# Side chains at the interface: a minibinder for an archaeal RNA polymerase

The target is DNA-directed RNA polymerase from Methanococcus maripaludis.

Target sequence: MGDGKCGKHEYSNINQQKVDLMIKELNEHGISVSGNNPWTIDPKQYGIKLQATWDQGSSKLYIIVTDKSFLVPCSKIWEKIDPLMKHIEGLSENEMK

Starting binder: SKKERNKKIRKIARKIIKEADKIIEEAKRKAAESGKDSDTTDIIIIAATIDKIIAIAVLAVLS

In silico complex, binder last:
């Protein structure tokens, strides 16, 4: 996995249950998640595609940006992704579906 | 409490998804009507799309 267009961000405490729930719900909402670790996340929208790689042994999820419009700064992408992924890191089993 | 905080977060996430869908559809409609894309339209759609992805992920995992 390379660093994509915006570097690679890492999130901890991402277990199989979190991965499975996120993939299922993204697809149900029309955001294409394809592949089998790594996954390509394609919202079918202008100029943004993500790739997620999961290391089960360490429970770490890595996200890169594989495609983006040149008009969108990388910092604007991460300022949206990082806070919510940090929230997901902190969820315990009794807080999840 | 964490339970009340999580309930509030779920409610906000659902609102974000709905508003993002509205923003994306309006931007696409305007582009189709004019036959003209703009840098501003692209930025709006991408920002709303990222908001939607993240709100969905939160709803997916949060009980």

Every structure and binding effect described here is computed, and none is measured.

## Along the binder's second helix

The first mutant combines four swaps: arginine 14 to aspartate, lysine 52 to alanine, valine 58 to isoleucine and alanine 60 to leucine. The set is predicted to destabilize binding, so the starting binder remains the parent sequence, the one on which the next mutant is built.

In the parent, Val58 rests on the target's Leu84, and Ala60 on its Leu21 and Glu25. Lys52 only grazes the target's His29, and Arg14 has no lasting partner. The mutant cannot be placed reliably on the target, and no single swap can be blamed.

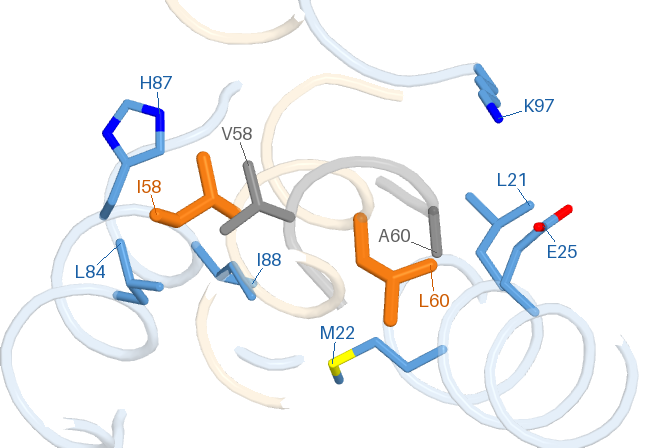
Alanine 60 to leucine and valine 58 to isoleucine, overlaid on the parent's pose, with old side chains in gray, new ones in orange and target residues, including Leu21, Glu25 and Leu84, in blue. In every panel, a dashed line is a polar contact in that particular model; a bond that most other predictions lack is treated as absent in the text.

Given threonine 49 to isoleucine, isoleucine 54 to valine, isoleucine 56 to leucine and valine 61 to alanine, the model expects diminished binding. All four original residues touch the target: Thr49 at Pro43, Ile54 at Ile81 and Leu84, Ile56 at Glu25, Leu26 and His29, and Val61 at Lys18, Ile88 and Leu91. Every replacement is hydrophobic, yet no convincing complex emerges, which suggests that shape matters as well as greasiness.

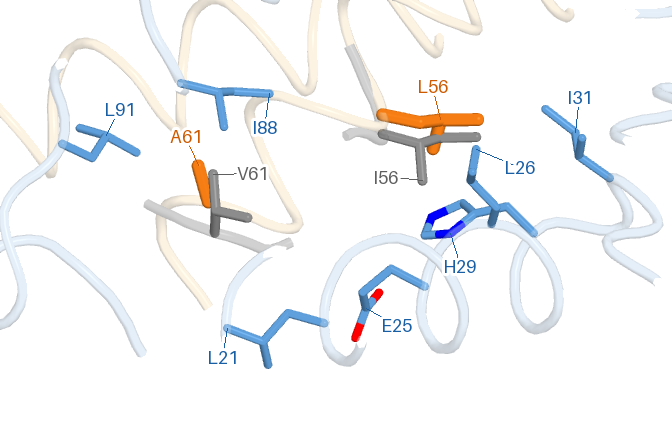
Valine 61 to alanine and isoleucine 56 to leucine, overlaid on the parent's pose near the target's Leu26, His29, Ile88 and Leu91.

Modeling suggests that changing alanine 60 to tyrosine costs the binder affinity. Alanine's methyl group lies against Leu21 and Glu25, a turn apart on a target helix. An aromatic ring may need more room than that close approach allows, though the mutant's placement is too uncertain to demonstrate a clash.

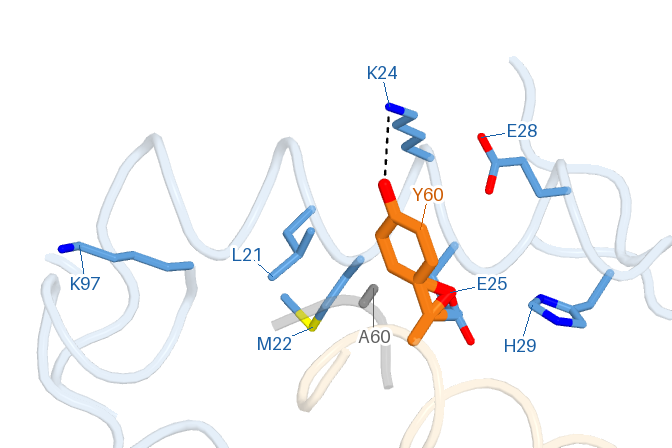
Alanine 60 to tyrosine, with the target's Leu21, Lys24, Glu25 and Glu28.

Following a swap of valine 61 to phenylalanine, the modeled complex shows impaired binding. Val61 nestles among the target's Lys18, Ile88 and Leu91, while its backbone hydrogen-bonds to that of the target's Lys97. The mutant has no dependable bound structure, but a bulky ring could plausibly disturb both the packing and the backbone pairing.

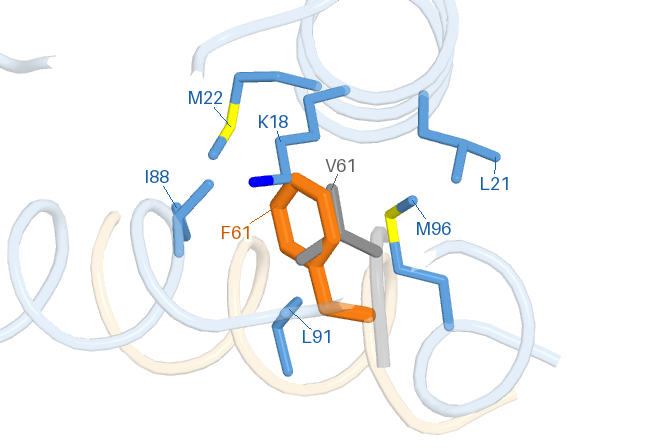
Valine 61 to phenylalanine, among the target's Lys18, Met22, Ile88 and Leu91.

For alanine 60 to isoleucine, predicted binding is lower, and the binder's position becomes uncertain. Isoleucine might seem a natural partner for the target's Leu21, but it branches right beside the backbone. That probably puts bulk where alanine lets the helices lie close.

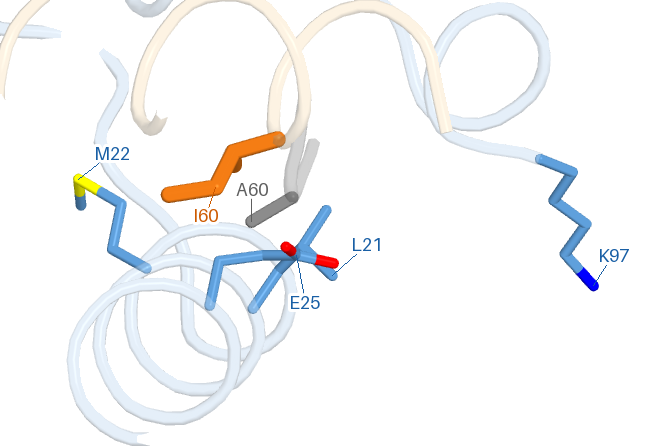
Alanine 60 to isoleucine, beside the target's Leu21, Met22 and Glu25.

Isoleucine 53 to tryptophan comes out as a predicted loss. Ile53 sits against the target's Ile31 and Pro43, a nonpolar surface suited to an aliphatic side chain. Tryptophan's rigid double ring may be too large to settle there, although the model offers no trustworthy arrangement to inspect.

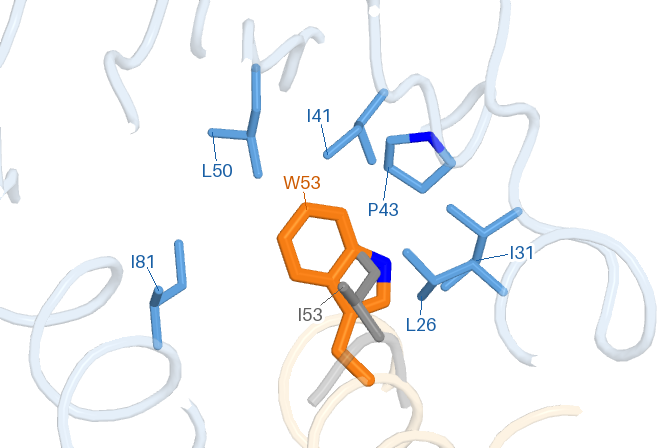
Isoleucine 53 to tryptophan, with the target's Leu26, Ile31, Pro43 and Leu50.

The next mutant changes valine 61 to threonine, and the computed effect on binding is destabilizing. Threonine has nearly valine's shape, with a hydroxyl in place of a methyl. The complex is no longer well defined, perhaps because burying a polar group beside the target's Ile88 and Leu91 is costly.

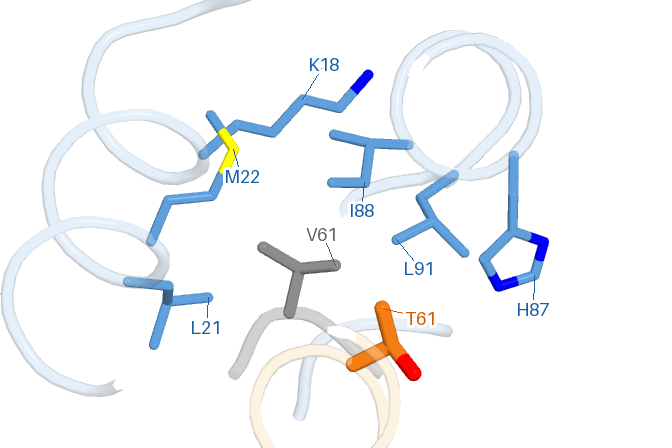
Valine 61 to threonine, near the target's Lys18, Ile88 and Leu91.

With alanine 60 changed to threonine, the model expects weaker binding and finds no clear way to dock the binder. Threonine is smaller than the tyrosine and isoleucine already tried against the target's Leu21 and Glu25. What the three share is being larger than alanine, so limited space is the simplest inference.

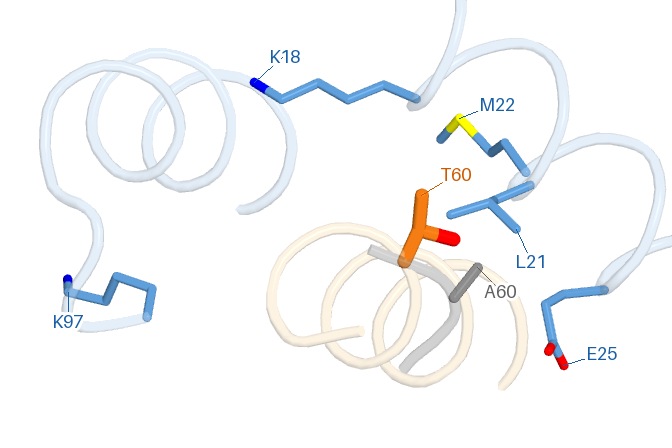
Alanine 60 to threonine, alongside the target's Lys18, Leu21 and Glu25.

Modeling suggests that the binder loses affinity when valine 61 goes to alanine, this time as a lone swap. The resulting contacts are uncertain, but a methyl group would struggle to reach the target's Ile88 and Leu91 as valine does. Taken with phenylalanine and threonine, this points to a site that prefers a medium-sized, nonpolar side chain.

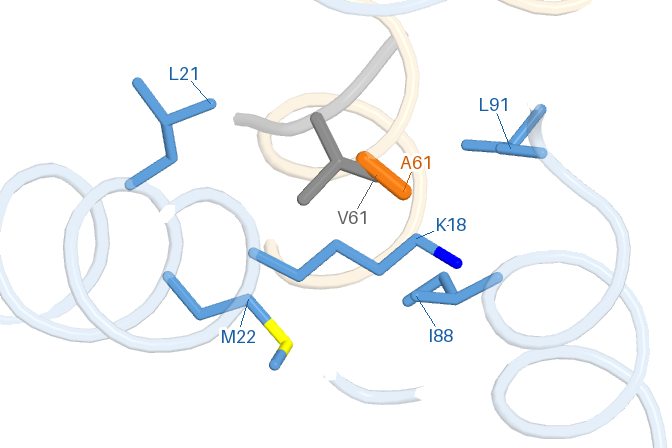
Valine 61 to alanine, overlaid on the parent's pose among the target's Lys18, Ile88 and Leu91.

After a swap of isoleucine 53 to valine, the complex shows poorer predicted binding and no settled geometry. Valine keeps the branching but is a carbon shorter. It may cover the target's Ile31 and Pro43 less fully, and this parent may have little grip to spare.

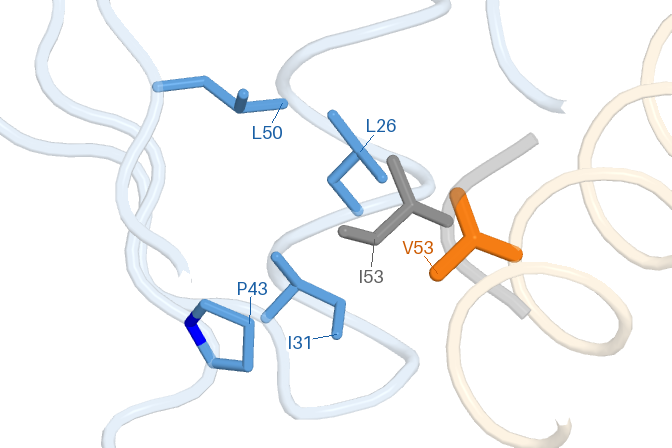
Isoleucine 53 to valine, facing the target's Leu26, Ile31, Pro43 and Leu50.

For isoleucine 56 to arginine, computed binding is lower. Ile56 lies across the target's Glu25, Leu26 and His29. Arginine could in principle pair with that glutamate, but no reliable structure supports such a salt bridge. Giving up compact nonpolar packing against Leu26 is a plausible cost.

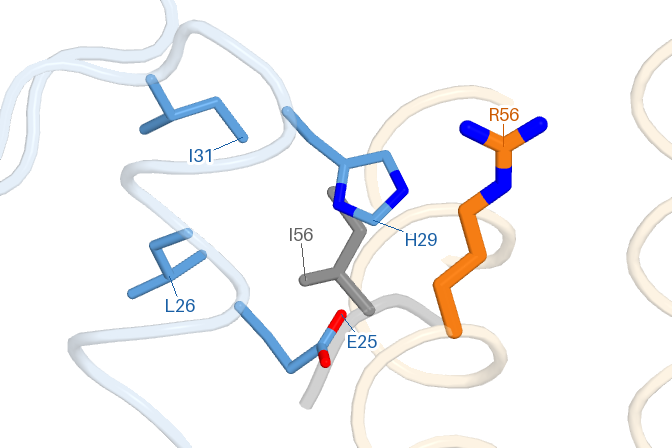
Isoleucine 56 to arginine, with the target's Glu25, Leu26 and His29.

## The target's loop at Leu71 and Val72

The predicted verdict on isoleucine 46 to tyrosine is a loss. The binder's Ile46 meets the target's Val72 in a simple aliphatic contact. Tyrosine is longer, flatter and polar at the tip, and may fit poorly against this loop, though where the mutant sits is unresolved.

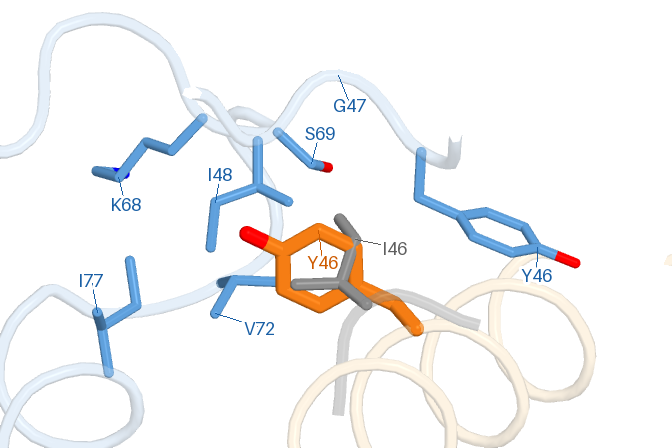
Isoleucine 46 to tyrosine on the binder, near the target's Gly47, Ile48, Val72 and Ile77.

Changing aspartate 39 to alanine is predicted to destabilize binding, and it leaves the binder without a clear position. Asp39 leans on the target's Leu71, a contact that does little to explain the result. Aspartate often stabilizes the beginning of a helix, so the cost could lie within the binder itself. The starting binder is still the parent sequence.

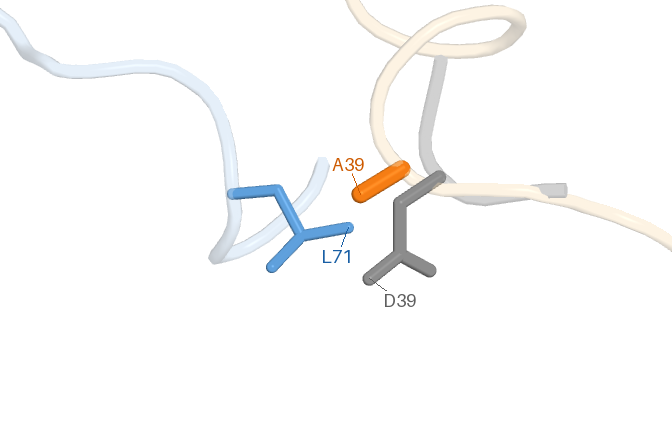
Aspartate 39 to alanine, next to the target's Leu71.

## The target's helix from Lys76 to Ile88

Given alanine 47 to glutamate, the model expects greatly improved binding. Ala47 hardly reaches the target's Lys80, whereas Glu47 lies against both Lys76 and Lys80. The longer side chain offers more packing surface, and its negative charge probably suits the lysines, although no salt bridge from Glu47 is evident. This mutant becomes the parent sequence.

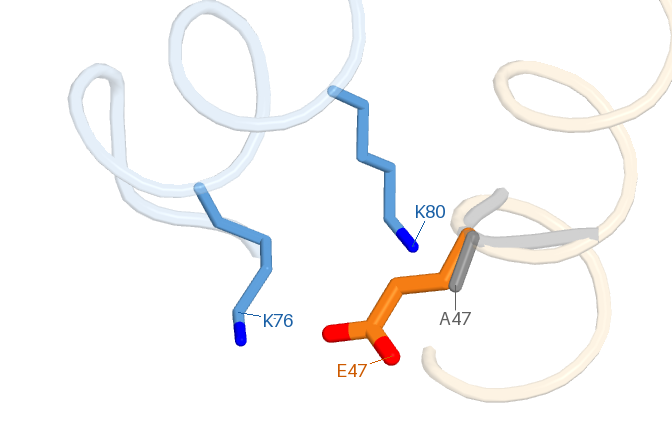
Alanine 47 to glutamate, with the target's Lys76 and Lys80.

Modeling suggests that the binder gains affinity when valine 58 becomes leucine. In the current parent, Val58 touches the target's Leu84 and Ile88, and Leu58 keeps both while extending to His87. Elsewhere, the binder's Ile50 picks up the target's Ile81, and its Ile54 picks up the target's Met85. Leucine's longer reach and greater comfort in a helix may help the whole segment seat more snugly. Leu58 joins Glu47 in the parent sequence.

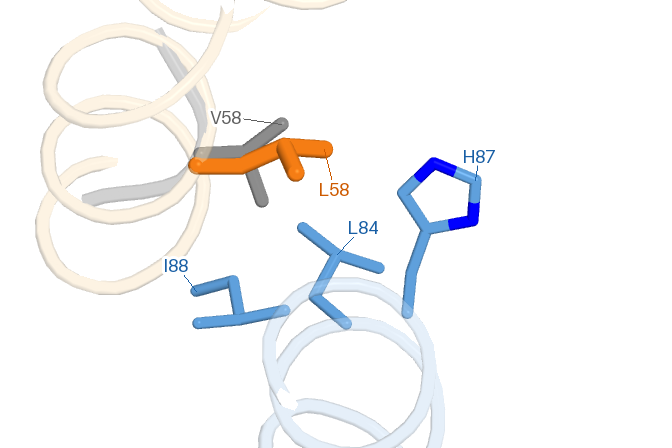
Valine 58 to leucine, against the target's Leu84, His87 and Ile88.

Following isoleucine 17 to lysine, aspartate 42 to isoleucine, isoleucine 54 to alanine and alanine 57 to methionine, the modeled complex shows improved binding. Lys17 now rests on the target's His29 and Ile42 on its Leu71, partners that the old residues only brush. At binder position 42, this puts a hydrocarbon in place of a charge beside a nonpolar loop residue.

The other two swaps redistribute bulk. Ala54 keeps the target's Leu84 but gives up Ile81 and Met85, while Met57 keeps the target's Met22 and adds Leu26 and Met85. Shrinking one side chain may make room for its neighbor a turn away, but none of the four swaps is tested alone, so the credit belongs to the set.

Other contacts shift too. The binder's Ile53 gains the target's Leu50, Leu59 regains a backbone hydrogen bond to the target's Lys97, and Ser63 settles against the target's Glu95, while Glu47 slips off Lys76. All four swaps pass into the parent sequence.

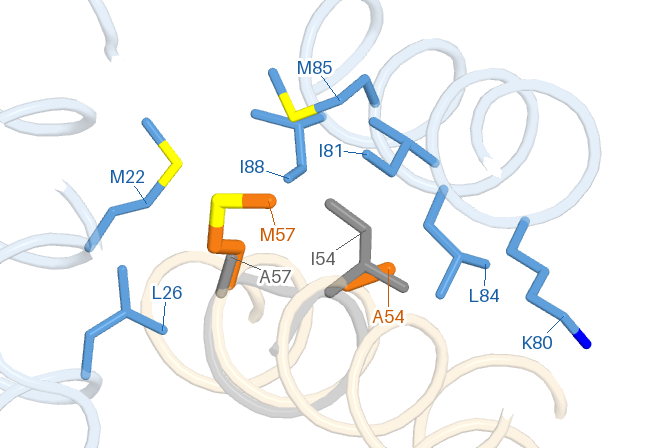
Isoleucine 54 to alanine and alanine 57 to methionine, among the target's Met22, Leu26, Ile81, Leu84 and Met85.

## The target's flanking loops and tail

For isoleucine 53 to valine, now made in this newer parent, predicted binding is about steady. Val53 retains the target's Ile31 but loses Pro43 and Leu50, and the binder's Ser63 stops packing against the target's Glu95. The same swap is unfavorable in the starting binder, so the reworked interface may be better able to absorb a small packing defect. The parent keeps Ile53.

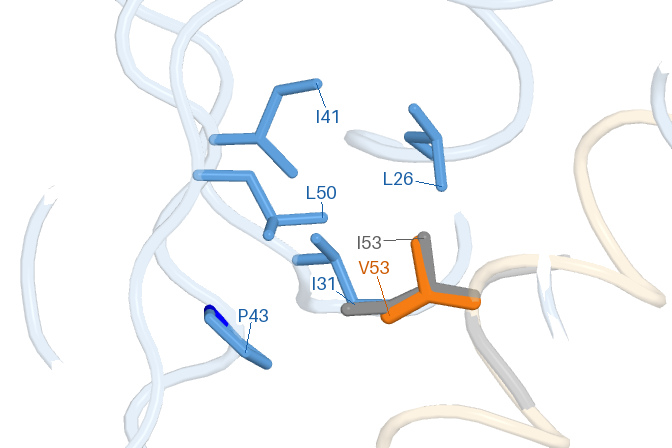
Isoleucine 53 to valine, with the target's Ile31, Ile41, Pro43 and Leu50.

Isoleucine 43 to threonine comes out as roughly neutral in the predictions. The binder's Ile43 presses on the target's Leu71, whereas Thr43 only skims Leu71 and Val72. Meanwhile, Glu47 recovers its contact with the target's Lys76. These changes may offset each other, or the binder's Ile42 may cover Leu71 well enough. The swap is not carried forward.

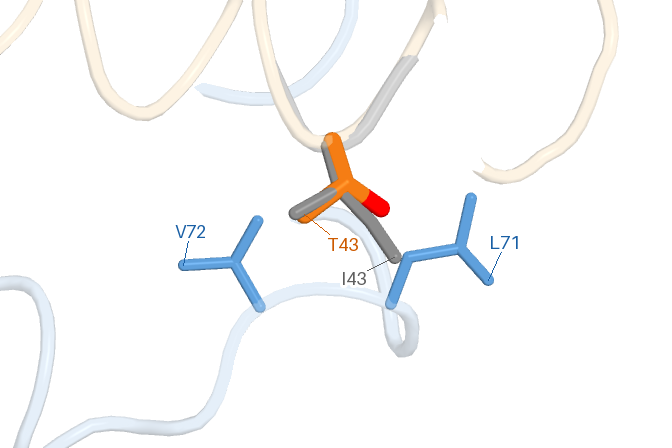
Isoleucine 43 to threonine, beside the target's Leu71 and Val72.

Changing asparagine 6 to arginine is computed to be about neutral for binding. Asn6 hydrogen-bonds to the target's Glu95, and Arg6 bonds to that residue's backbone. The binder also loses backbone hydrogen bonds from Leu59 and Val61 to the target's Lys97, and from Ser63 to Glu95. This suggests that exact pairing with the target's tail is not essential in this parent, which keeps Asn6.

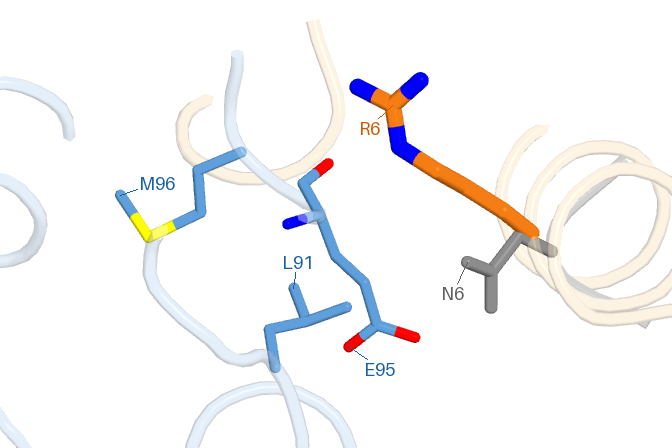
Asparagine 6 to arginine, near the target's Leu91, Glu95 and Met96.

## The interface as a whole

The best design overall carries Lys17, Ile42, Glu47, Ala54, Met57 and Leu58. It is predicted to bind far better than the starting binder, and its interface is modeled with confidence.

Final binder: SKKERNKKIRKIARKIKKEADKIIEEAKRKAAESGKDSDTTIIIIIEATIDKIAAIMLLAVLS

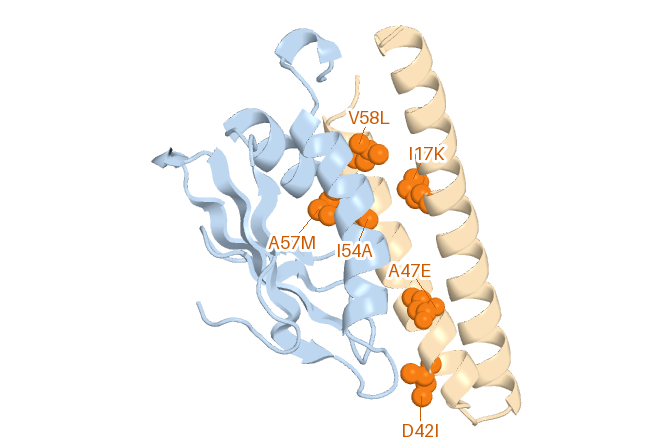
The whole final complex, with the target in pale blue, the binder in pale orange and the side chains that differ from the start as orange spheres.

The predictions favor a binder whose second helix presents a closely fitted nonpolar face. Its Ile46, Ile50 and Ile53 cover a patch that includes the target's Ile31, Ile48, Val72 and Ile77, while leucine at binder position 58 reaches across the target's Leu84, His87 and Ile88. A small residue at 54 and a long, flexible one at 57 are favored as part of a set with Lys17 and Ile42.

Beside that face, the predictions favor acidic side chains near the target's Lys80. Glutamate at binder position 47 gives the largest predicted gain of any lone swap, and the binder's Asp51 forms a salt bridge to the same lysine.

They also favor keeping alanine at binder position 60, valine at 61 and aspartate at 39. The swaps to avoid, judged in the starting binder, are large aromatics at 46, 53, 60 and 61, arginine at 56, even modest added bulk at 60, and a smaller or polar residue at 61. Positions 6 and 43 appear more forgiving, while valine at 53 is predicted to be tolerated only once the rest of the interface is stronger.